Design review: an antibody Fv against a DUF951 domain-containing protein

An arginine on a strand of the target lies among side chains from both antibody chains, with a histidine-proline loop on one side and two more arginines on the other. The target is a DUF951 domain-containing protein from a Clostridiales bacterium. All structures and binding effects here are computed, and none is measured.

Target sequence: MPLPLSVGEKVKMKKKHPCGGDVFTLQRVGADIRASCDTCGSHIRMPRRDFEKRIKKIEGAEVNSSPDRGKELEKGAD

Starting Fv: VH: EVQLQESGPSLVKPSQTLSLTCSVTGDSIALRSWNWIRKFPGNKLEYMGYIDEFGGADYNPSLKSRISITRDTSKNQYYLQLNSVTTEDTATYYCAREHGEIPLAYWGQGTTLTVSS VL: DVLMTQTPLSLPVSLGDQASISCRSSQSLLDENGEDYLEWYLQKPGQSPKLLIYKASNRASGVPDRFSGSGSGTDFTLKISRVEAEDLGVYYCFQDGFAAYTFGAGTKLELK

Predicted structure:
Amino acid sequence: MPLPLSVGEKVKMKKKHPCGGDVFTLQRVGADIRASCDTCGSHIRMPRRDFEKRIKKIEGAEVNSSPDRGKELEKGAD
Amino acid sequence: EVQLQESGPSLVKPSQTLSLTCSVTGDSIALRSWNWIRKFPGNKLEYMGYIDEFGGADYNPSLKSRISITRDTSKNQYYLQLNSVTTEDTATYYCAREHGEIPLAYWGQGTTLTVSS
Amino acid sequence: DVLMTQTPLSLPVSLGDQASISCRSSQSLLDENGEDYLEWYLQKPGQSPKLLIYKASNRASGVPDRFSGSGSGTDFTLKISRVEAEDLGVYYCFQDGFAAYTFGAGTKLELK
Repeated sequence: MPLPLSVGEKVKMKKKHPCGGDVFTLQRVGADIRASCDTCGSHIRMPRRDFEKRIKKIEGAEVNSSPDRGKELEKGAD
Repeated sequence: EVQLQESGPSLVKPSQTLSLTCSVTGDSIALRSWNWIRKFPGNKLEYMGYIDEFGGADYNPSLKSRISITRDTSKNQYYLQLNSVTTEDTATYYCAREHGEIPLAYWGQGTTLTVSS
Repeated sequence: DVLMTQTPLSLPVSLGDQASISCRSSQSLLDENGEDYLEWYLQKPGQSPKLLIYKASNRASGVPDRFSGSGSGTDFTLKISRVEAEDLGVYYCFQDGFAAYTFGAGTKLELK
């Protein structure tokens, strides 16, 4: 199954953008992924399968660590 | 502001390797993805592939066995290599840069390459 | 691959006519945010292709408002409300939602 990704999510990537930033905001999620670097605003583009291999973590999963259910562990279907 | 200029031979014989250069001014090729497109006689366009700011390339599956896209960031150039050409590879070849979500926003002038015995 | 079917292939017009060009994709180009991954380009004689419309309906900078793009999913249309001489050339639709990216076959807009 493909990894659930949505436009507007922030992801931390294993490989830094040439500017040094490693957090990206998804702009387009299809067979190709397009995302903007949160540090410099530049867009990246790659095939979805390559993008998924490079994800270190999805930042939304860490935003709400209290016991209340922000439930990113399962699917991010809030 | 950004300018892309294709260069290379205008004539290549069948079975040889086509090699083209895109020279870029007004921008750094290290920071973006860069594309190759060709236009056949009869005005049909074909997207060939791109190289990204990480040095990785992705290719049209129809060309994947024959194509290579590479770059030299110190020269601010990127390259197209197409092996084992036939007369069907006769085309005008374009390089192009992305802008935001648009992959083909700025195009070079094009260079015409003929494959003929 | 996504097949892009463009009609007509040749469109003879008189100056001042309205022109309409159709593009159909074999798969929906609509994303989850309601945006279509479709662009329109014009290649005038002796020039490189130039972007006219992005995301199906947005005019690129400097494109006159007589050009409009419409449609969604699999069916798209480019309209020119009053054709001018500088509008002549070959029009292409282009999808960038699926690898490999693909063009329509082109529509040559030419004088009768």

Numbering runs sequentially along each chain. Antibody residues are marked heavy or light, and the arginine just described is target Arg45.

1. The first trial puts arginines in place of heavy Glu53 and Phe54 in CDR-H2. Both original residues lie against target His17 and Ile44, with the glutamate also reaching Pro18 and the phenylalanine Lys15 and Met46. The variant is dropped, as it is predicted to bind worse. No reliable pose emerges. Two positive charges probably suit this partly hydrophobic, lysine-edged patch poorly.

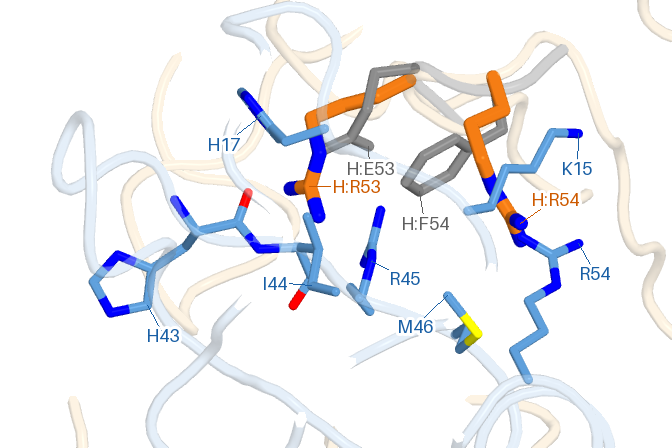
Arginines at heavy 53 and 54, laid onto the earlier pose near target Lys15, His17, Ile44 and Met46, with old side chains gray, new ones orange and target residues blue. Here and below, any dashes link polar atoms that lie close in one sampled model; a bond that most other predictions lack is treated as absent in the text.

2. Asparagine goes in place of heavy Asp52, which only grazes target Arg45. Predicted binding moves upward, and this becomes the running best. Asn52 hydrogen-bonds to the backbone of target Arg45, and heavy Tyr50 gains a bond to that of target Met46. An amide can donate a hydrogen bond where a carboxylate cannot, which may suit this exposed backbone.

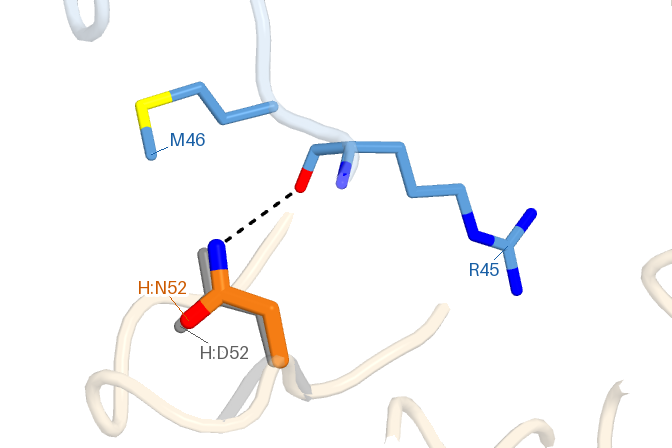
Asparagine in place of heavy Asp52 near target Arg45 and Met46, with the old binder laid onto the new pose.

3. Phenylalanine in place of heavy Tyr50 removes the hydroxyl from a residue that rests on target Arg45 and bonds to the Met46 backbone. The model suggests that this hinders recognition, so tyrosine stays. The ring still meets Arg45, but the bond is gone, as is one from the light Asp96 backbone to target Arg28. The hydroxyl likely helps position the antibody.

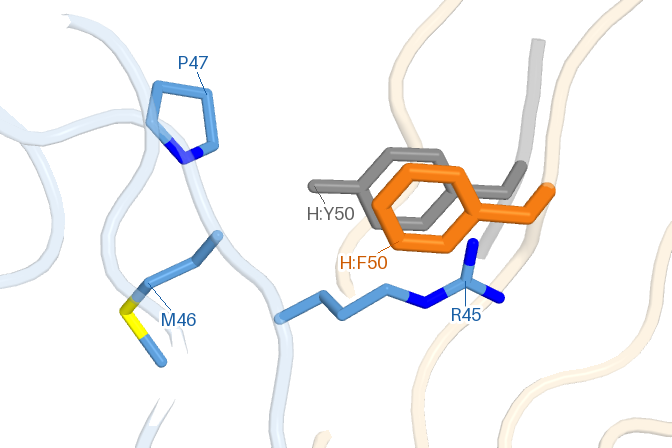
Phenylalanine in place of heavy Tyr50, with target Arg45, Met46 and Pro47.

4. Lysine goes in place of heavy Arg97, a CDR-H3 residue with no consistent target contact. The modelled interface is plausibly as stable as before, and the change is not kept. Lysine preserves the charge and likewise forms no lasting contact.

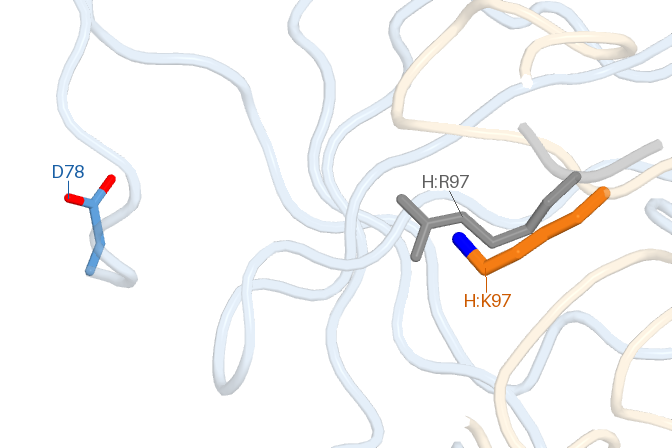
Lysine in place of heavy Arg97, with target Asp78.

5. Asparagine in place of light Lys55 alters a CDR-L2 position that does not regularly meet the target. The change seems to do nothing for predicted binding and is set aside. Asn55 also stays clear, and a new contact between heavy His99 and target Ala77 brings no evident benefit.

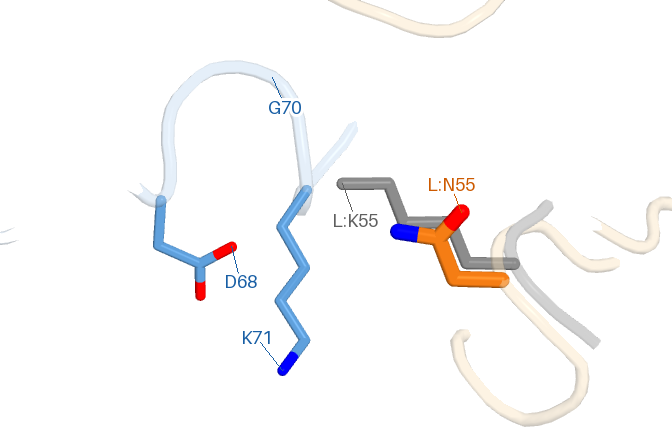
Asparagine in place of light Lys55, with target Asp68, Gly70 and Lys71.

6. Tyrosine goes in place of heavy His99, which touches target Gly76 and bonds to its backbone. The variant shows no predicted gain or loss, so histidine remains. Tyr99 has no stable contact, suggesting that this hold on the target's C-terminal tail is worth little.

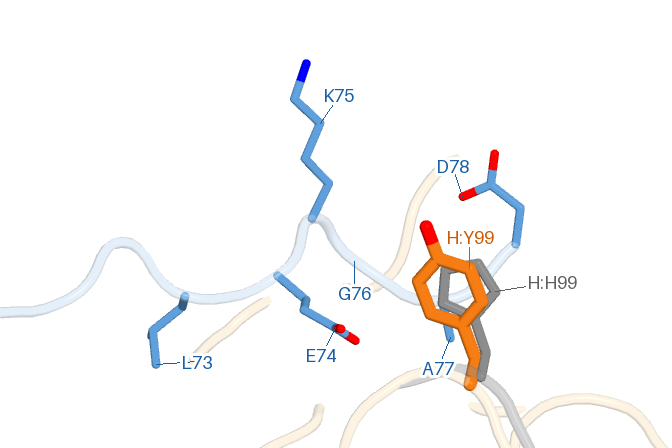
Tyrosine in place of heavy His99, with target residues Leu73 to Asp78.

7. Three heavy changes come together: lysine in place of Arg32, methionine in place of Phe54 and threonine in place of Asp58. Arg32 has no regular partner here, Phe54 covers target Lys15, His17, Ile44 and Met46, and Asp58 touches target Pro47. Computed binding goes down, and none is kept. Lys32 remains unpaired and Thr58 still meets Pro47, but Met54 only brushes its patch, and heavy Tyr50 loses its backbone bond. Losing the broad aromatic face is a plausible cause, though it is not isolated.

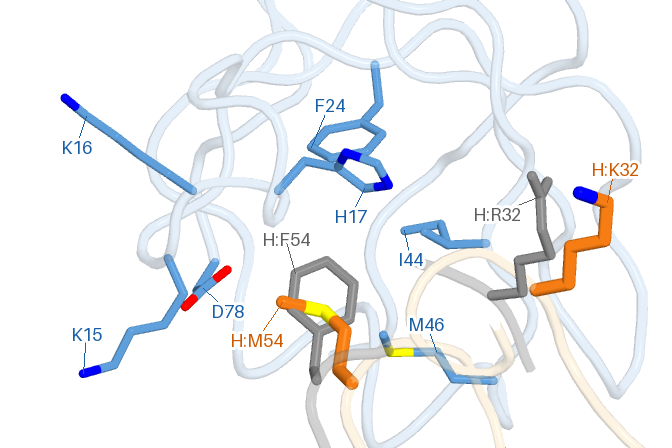
Methionine in place of heavy Phe54 and lysine in place of heavy Arg32, with target Lys15, His17, Ile44, Met46 and Asp78.

8. Proline goes in place of heavy Glu53, which bonds to target His17 and lies against His17, Pro18 and Ile44. The model suggests enhanced recognition, making this the running best. Pro53 keeps all three packing contacts, while heavy Leu31 now touches His17 and bonds to it through its own backbone. A compact nonpolar ring probably fits this surface better than a carboxylate and may also stiffen CDR-H2.

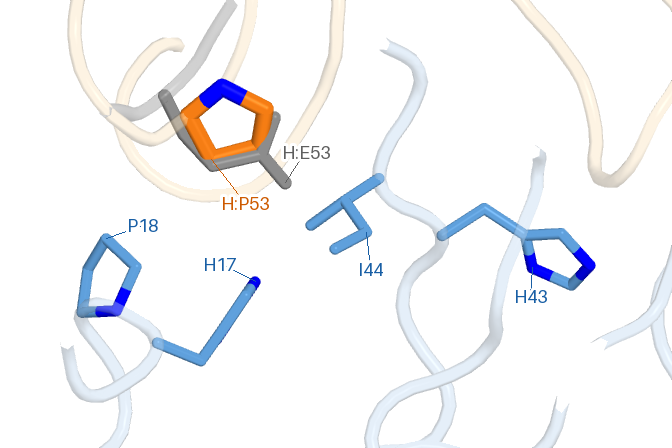
Proline in place of heavy Glu53, with target His17, Pro18, His43 and Ile44.

9. This trial has methionine in place of heavy Leu31, serine in place of heavy Gly100 and glutamine in place of light Tyr101. Leu31 holds target His17 and Pro18, Gly100 skims target His43, and Tyr101 bonds to target Asp32, Arg34 and Arg45. The predicted interface is plausibly less stable, and the set is discarded. The pose shifts, Gln101 makes none of the tyrosine's bonds, and Met31 reaches target Cys19 but loses the His17 bond. Heavy Glu98 also loses a salt bridge to Arg45. Glutamine may be too short for the tyrosine's role, but the three effects cannot be separated.

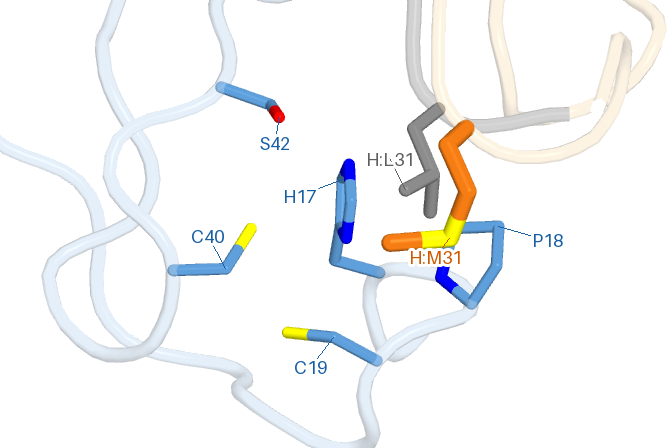
Methionine in place of heavy Leu31, with target His17, Pro18 and Cys19.

10. Tryptophan goes in place of heavy Pro53, which sits against target His17, Pro18 and Ile44, and glutamate in place of light Tyr37, which lies on target Arg28. The pair seems to hurt predicted binding and is not kept. Trp53 additionally reaches target Lys16 and Phe24, and Glu37 forms a salt bridge with Arg28. However, heavy Asn52 loses its backbone bond and heavy Phe54 loses His17 and Ile44. The indole may crowd its neighbours, though the glutamate could share the blame.

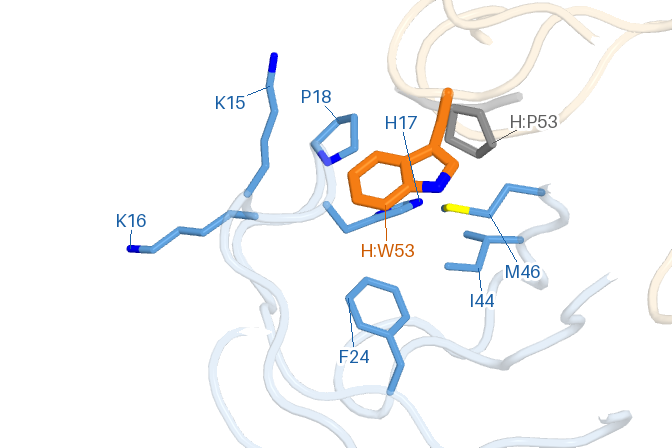
Tryptophan in place of heavy Pro53, with target Lys16, His17, Pro18, Phe24 and Ile44.

11. Glutamate in place of heavy Arg32 reverses a charge that now pairs with target Asp78. The variant brings neither gain nor loss in predicted binding, so arginine stays. Glu32 bonds to target Ser42 instead, and heavy Tyr47 gains a bond to target Arg45. Either these compensate, or the salt bridge to the tail matters little.

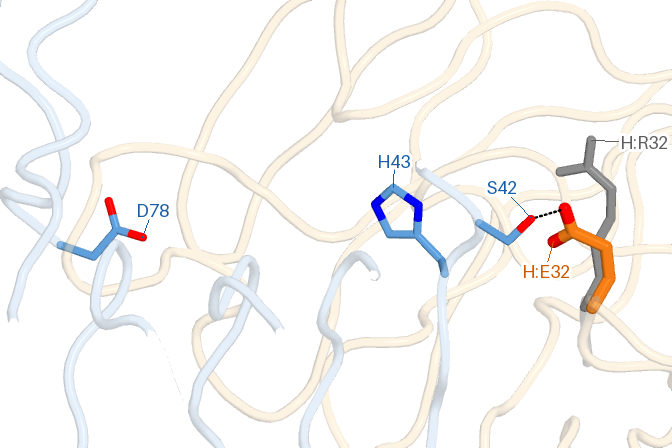
Glutamate in place of heavy Arg32, with target Ser42, His43 and Asp78.

12. Tyrosine goes in place of heavy Arg32, the partner of target Asp78, and tryptophan in place of light Phe98, which hardly reaches target Arg28. Predicted binding heads downward, and both are dropped. Neither ring makes more than glancing contact, and heavy Leu31 loses its bond to target His17. Since trial 11 gives up the Asp78 bridge without net cost, added bulk is the likelier explanation.

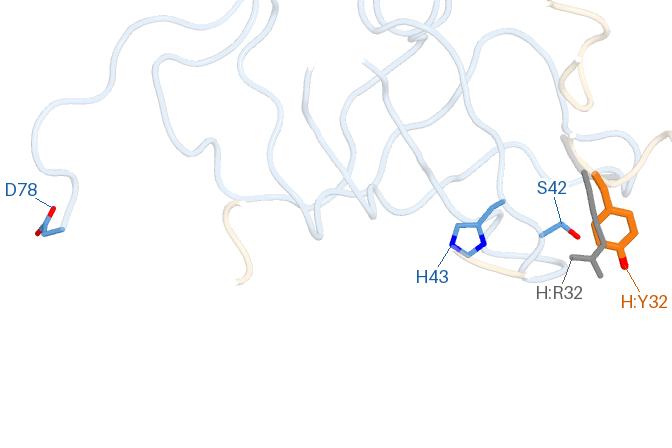
Tyrosine in place of heavy Arg32, with target Ser42, His43 and Asp78.

13. Lysine goes in place of heavy Ala30, which just brushes target Pro18, and alanine in place of heavy Leu104, which has no regular target contact. The model suggests that the pair enhances recognition, and both enter the running best. Lys30 rests against Pro18, probably through its long aliphatic stem. Ala104 stays off the target but could influence the shape of CDR-H3, so neither earns sole credit.

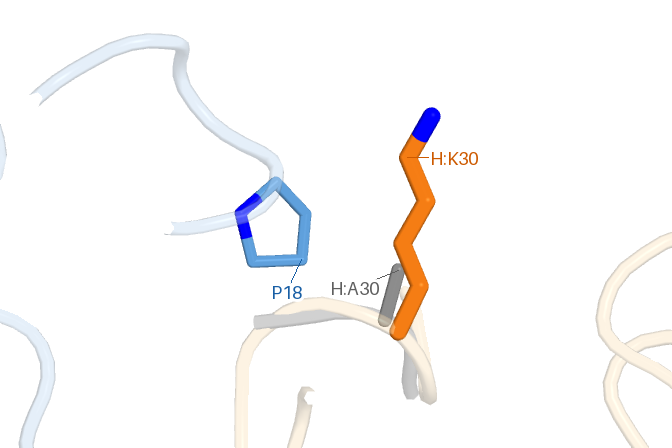
Lysine in place of heavy Ala30, with target Pro18.

14. Serine goes in place of heavy Asp58, which touches target Pro47. The modelled interface is plausibly less stable, so aspartate stays. Ser58 still meets Pro47, and the contacts do not explain the decline. A negative charge may be useful near this arginine-rich surface.

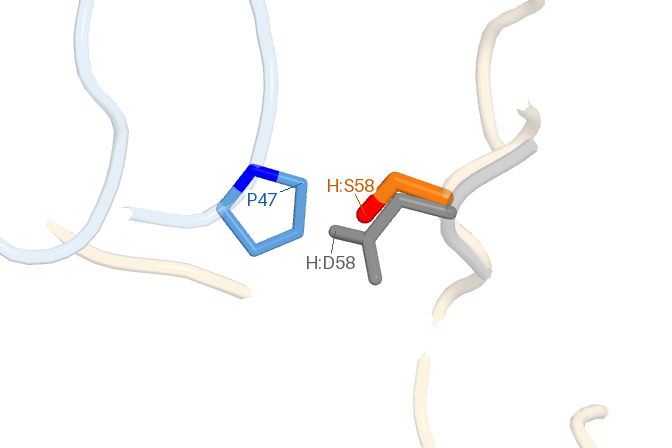
Serine in place of heavy Asp58, with target Pro47.

15. Glutamate in place of heavy Asp58 lengthens the same side chain beside target Pro47. The change seems to leave predicted binding where it is, and the running best stands. Glu58 keeps the contact but approaches the like charge of target Asp50. Taken with the serine result, this suggests that charge matters more than length here.

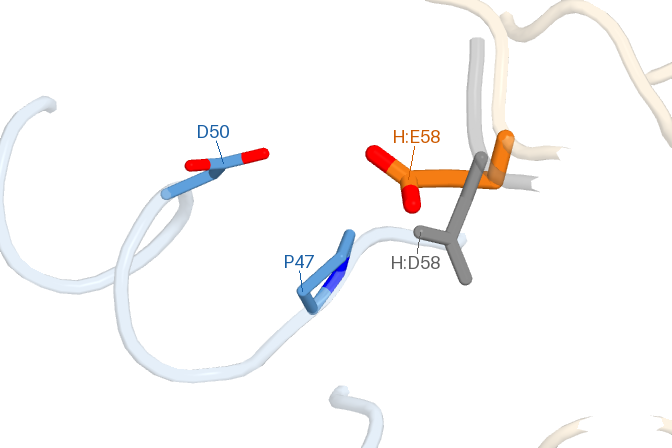
Glutamate in place of heavy Asp58, with target Pro47 and Asp50.

16. Tyrosine goes in place of light Asp96, which holds target Arg34 by a salt bridge and a backbone hydrogen bond. The variant is predicted to bind worse and is dropped. The pose shifts, leaving Tyr96 with a backbone bond to target Arg28, and light Tyr101 loses its bond to Arg34. Heavy Glu101 picks up a salt bridge to Arg34, apparently an inadequate substitute for the CDR-L3 acid.

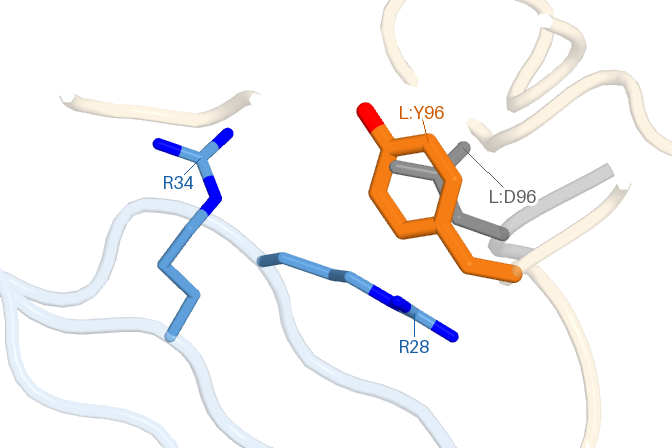
Tyrosine in place of light Asp96, with target Arg28 and Arg34.

17. This trial combines aspartate in place of heavy Ser33, glutamate in place of heavy Asp58 and valine in place of light Gly97. Ser33 grazes target Arg45, Asp58 touches target Pro47, and the Gly97 backbone bonds to target Arg28. Computed binding moves upward, and all three join the running best. Asp33 meets target Ile44, bonds to the Arg45 backbone and forms a salt bridge with Arg45, while heavy Glu98 loses its own. Val97 gives up the Arg28 bond, but light Asp96 gains a salt bridge there. Glu58 behaves as in trial 15, where it is neutral alone. Asp33 is therefore the likeliest contributor, although valine may share the credit.

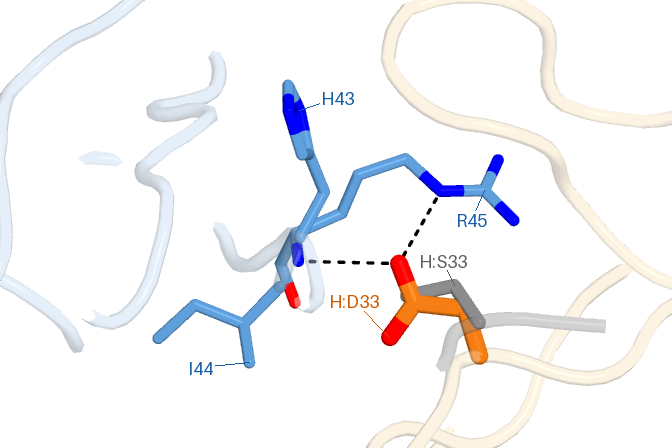
Aspartate in place of heavy Ser33, with target His43, Ile44 and Arg45.

18. Leucine goes in place of heavy Glu101, whose backbone bonds to target Arg34, and isoleucine in place of light Val97, which skims target Arg28. The model suggests no effect on recognition, and neither is kept. Leu101 retains the bond and lies against target Gln27, Arg34, His43 and Arg69. Ile97 touches Arg28 and bonds to it through its backbone, but light Asp96 loses its salt bridge there, which may offset the added packing.

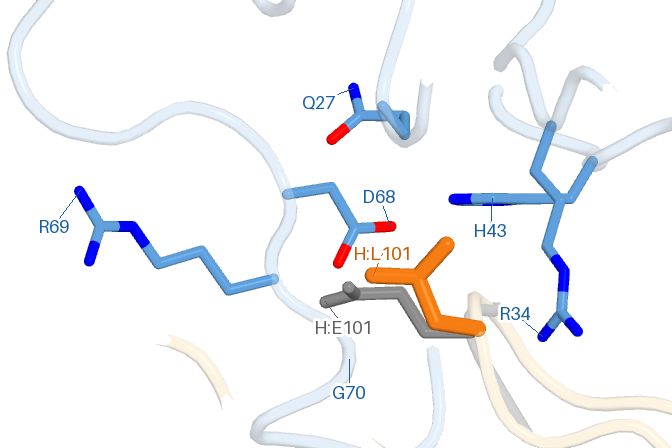
Leucine in place of heavy Glu101 near target Gln27, Arg34, His43 and Arg69, with the old binder laid onto the new pose.

The best design overall comes from trial 17, carrying heavy Lys30, Asp33, Asn52, Pro53, Glu58 and Ala104, and light Val97. It is predicted to bind far better than the starting Fv, with moderate confidence in the interface.

Final Fv: VH: EVQLQESGPSLVKPSQTLSLTCSVTGDSIKLRDWNWIRKFPGNKLEYMGYINPFGGAEYNPSLKSRISITRDTSKNQYYLQLNSVTTEDTATYYCAREHGEIPAAYWGQGTTLTVSS VL: DVLMTQTPLSLPVSLGDQASISCRSSQSLLDENGEDYLEWYLQKPGQSPKLLIYKASNRASGVPDRFSGSGSGTDFTLKISRVEAEDLGVYYCFQDVFAAYTFGAGTKLELK

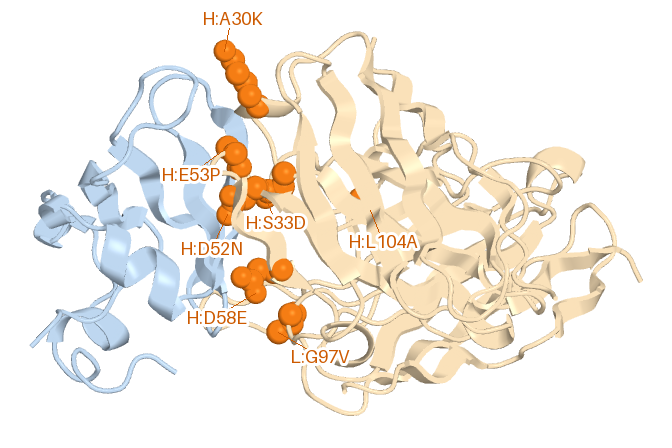
The whole final complex, with the target pale blue, the binder pale orange and side chains that differ from the start as orange spheres.

The predictions favor a binder that meets the target's arginines with acids and hydrogen-bonding groups. Target Arg45 is surrounded by heavy Asp33, Asn35, Tyr47 and Tyr50 and light Tyr101, while heavy Asn52 bonds to its backbone. Heavy 50 prefers tyrosine to phenylalanine, although its bond to target Met46 does not persist in the final model. Target Arg28 and Arg34 call for an acid at light 96, and heavy 58 does well with either acid.

Around target His17, Pro18 and Ile44, the predictions favor close nonpolar packing, with leucine at heavy 31, proline at heavy 53 and phenylalanine at heavy 54. They argue against paired arginines on that patch and against removing the acid at heavy 58 or light 96. Large rings at heavy 32 or 53 also look risky, though they appear only alongside other changes. Contacts with the target's C-terminal tail offer little predicted return.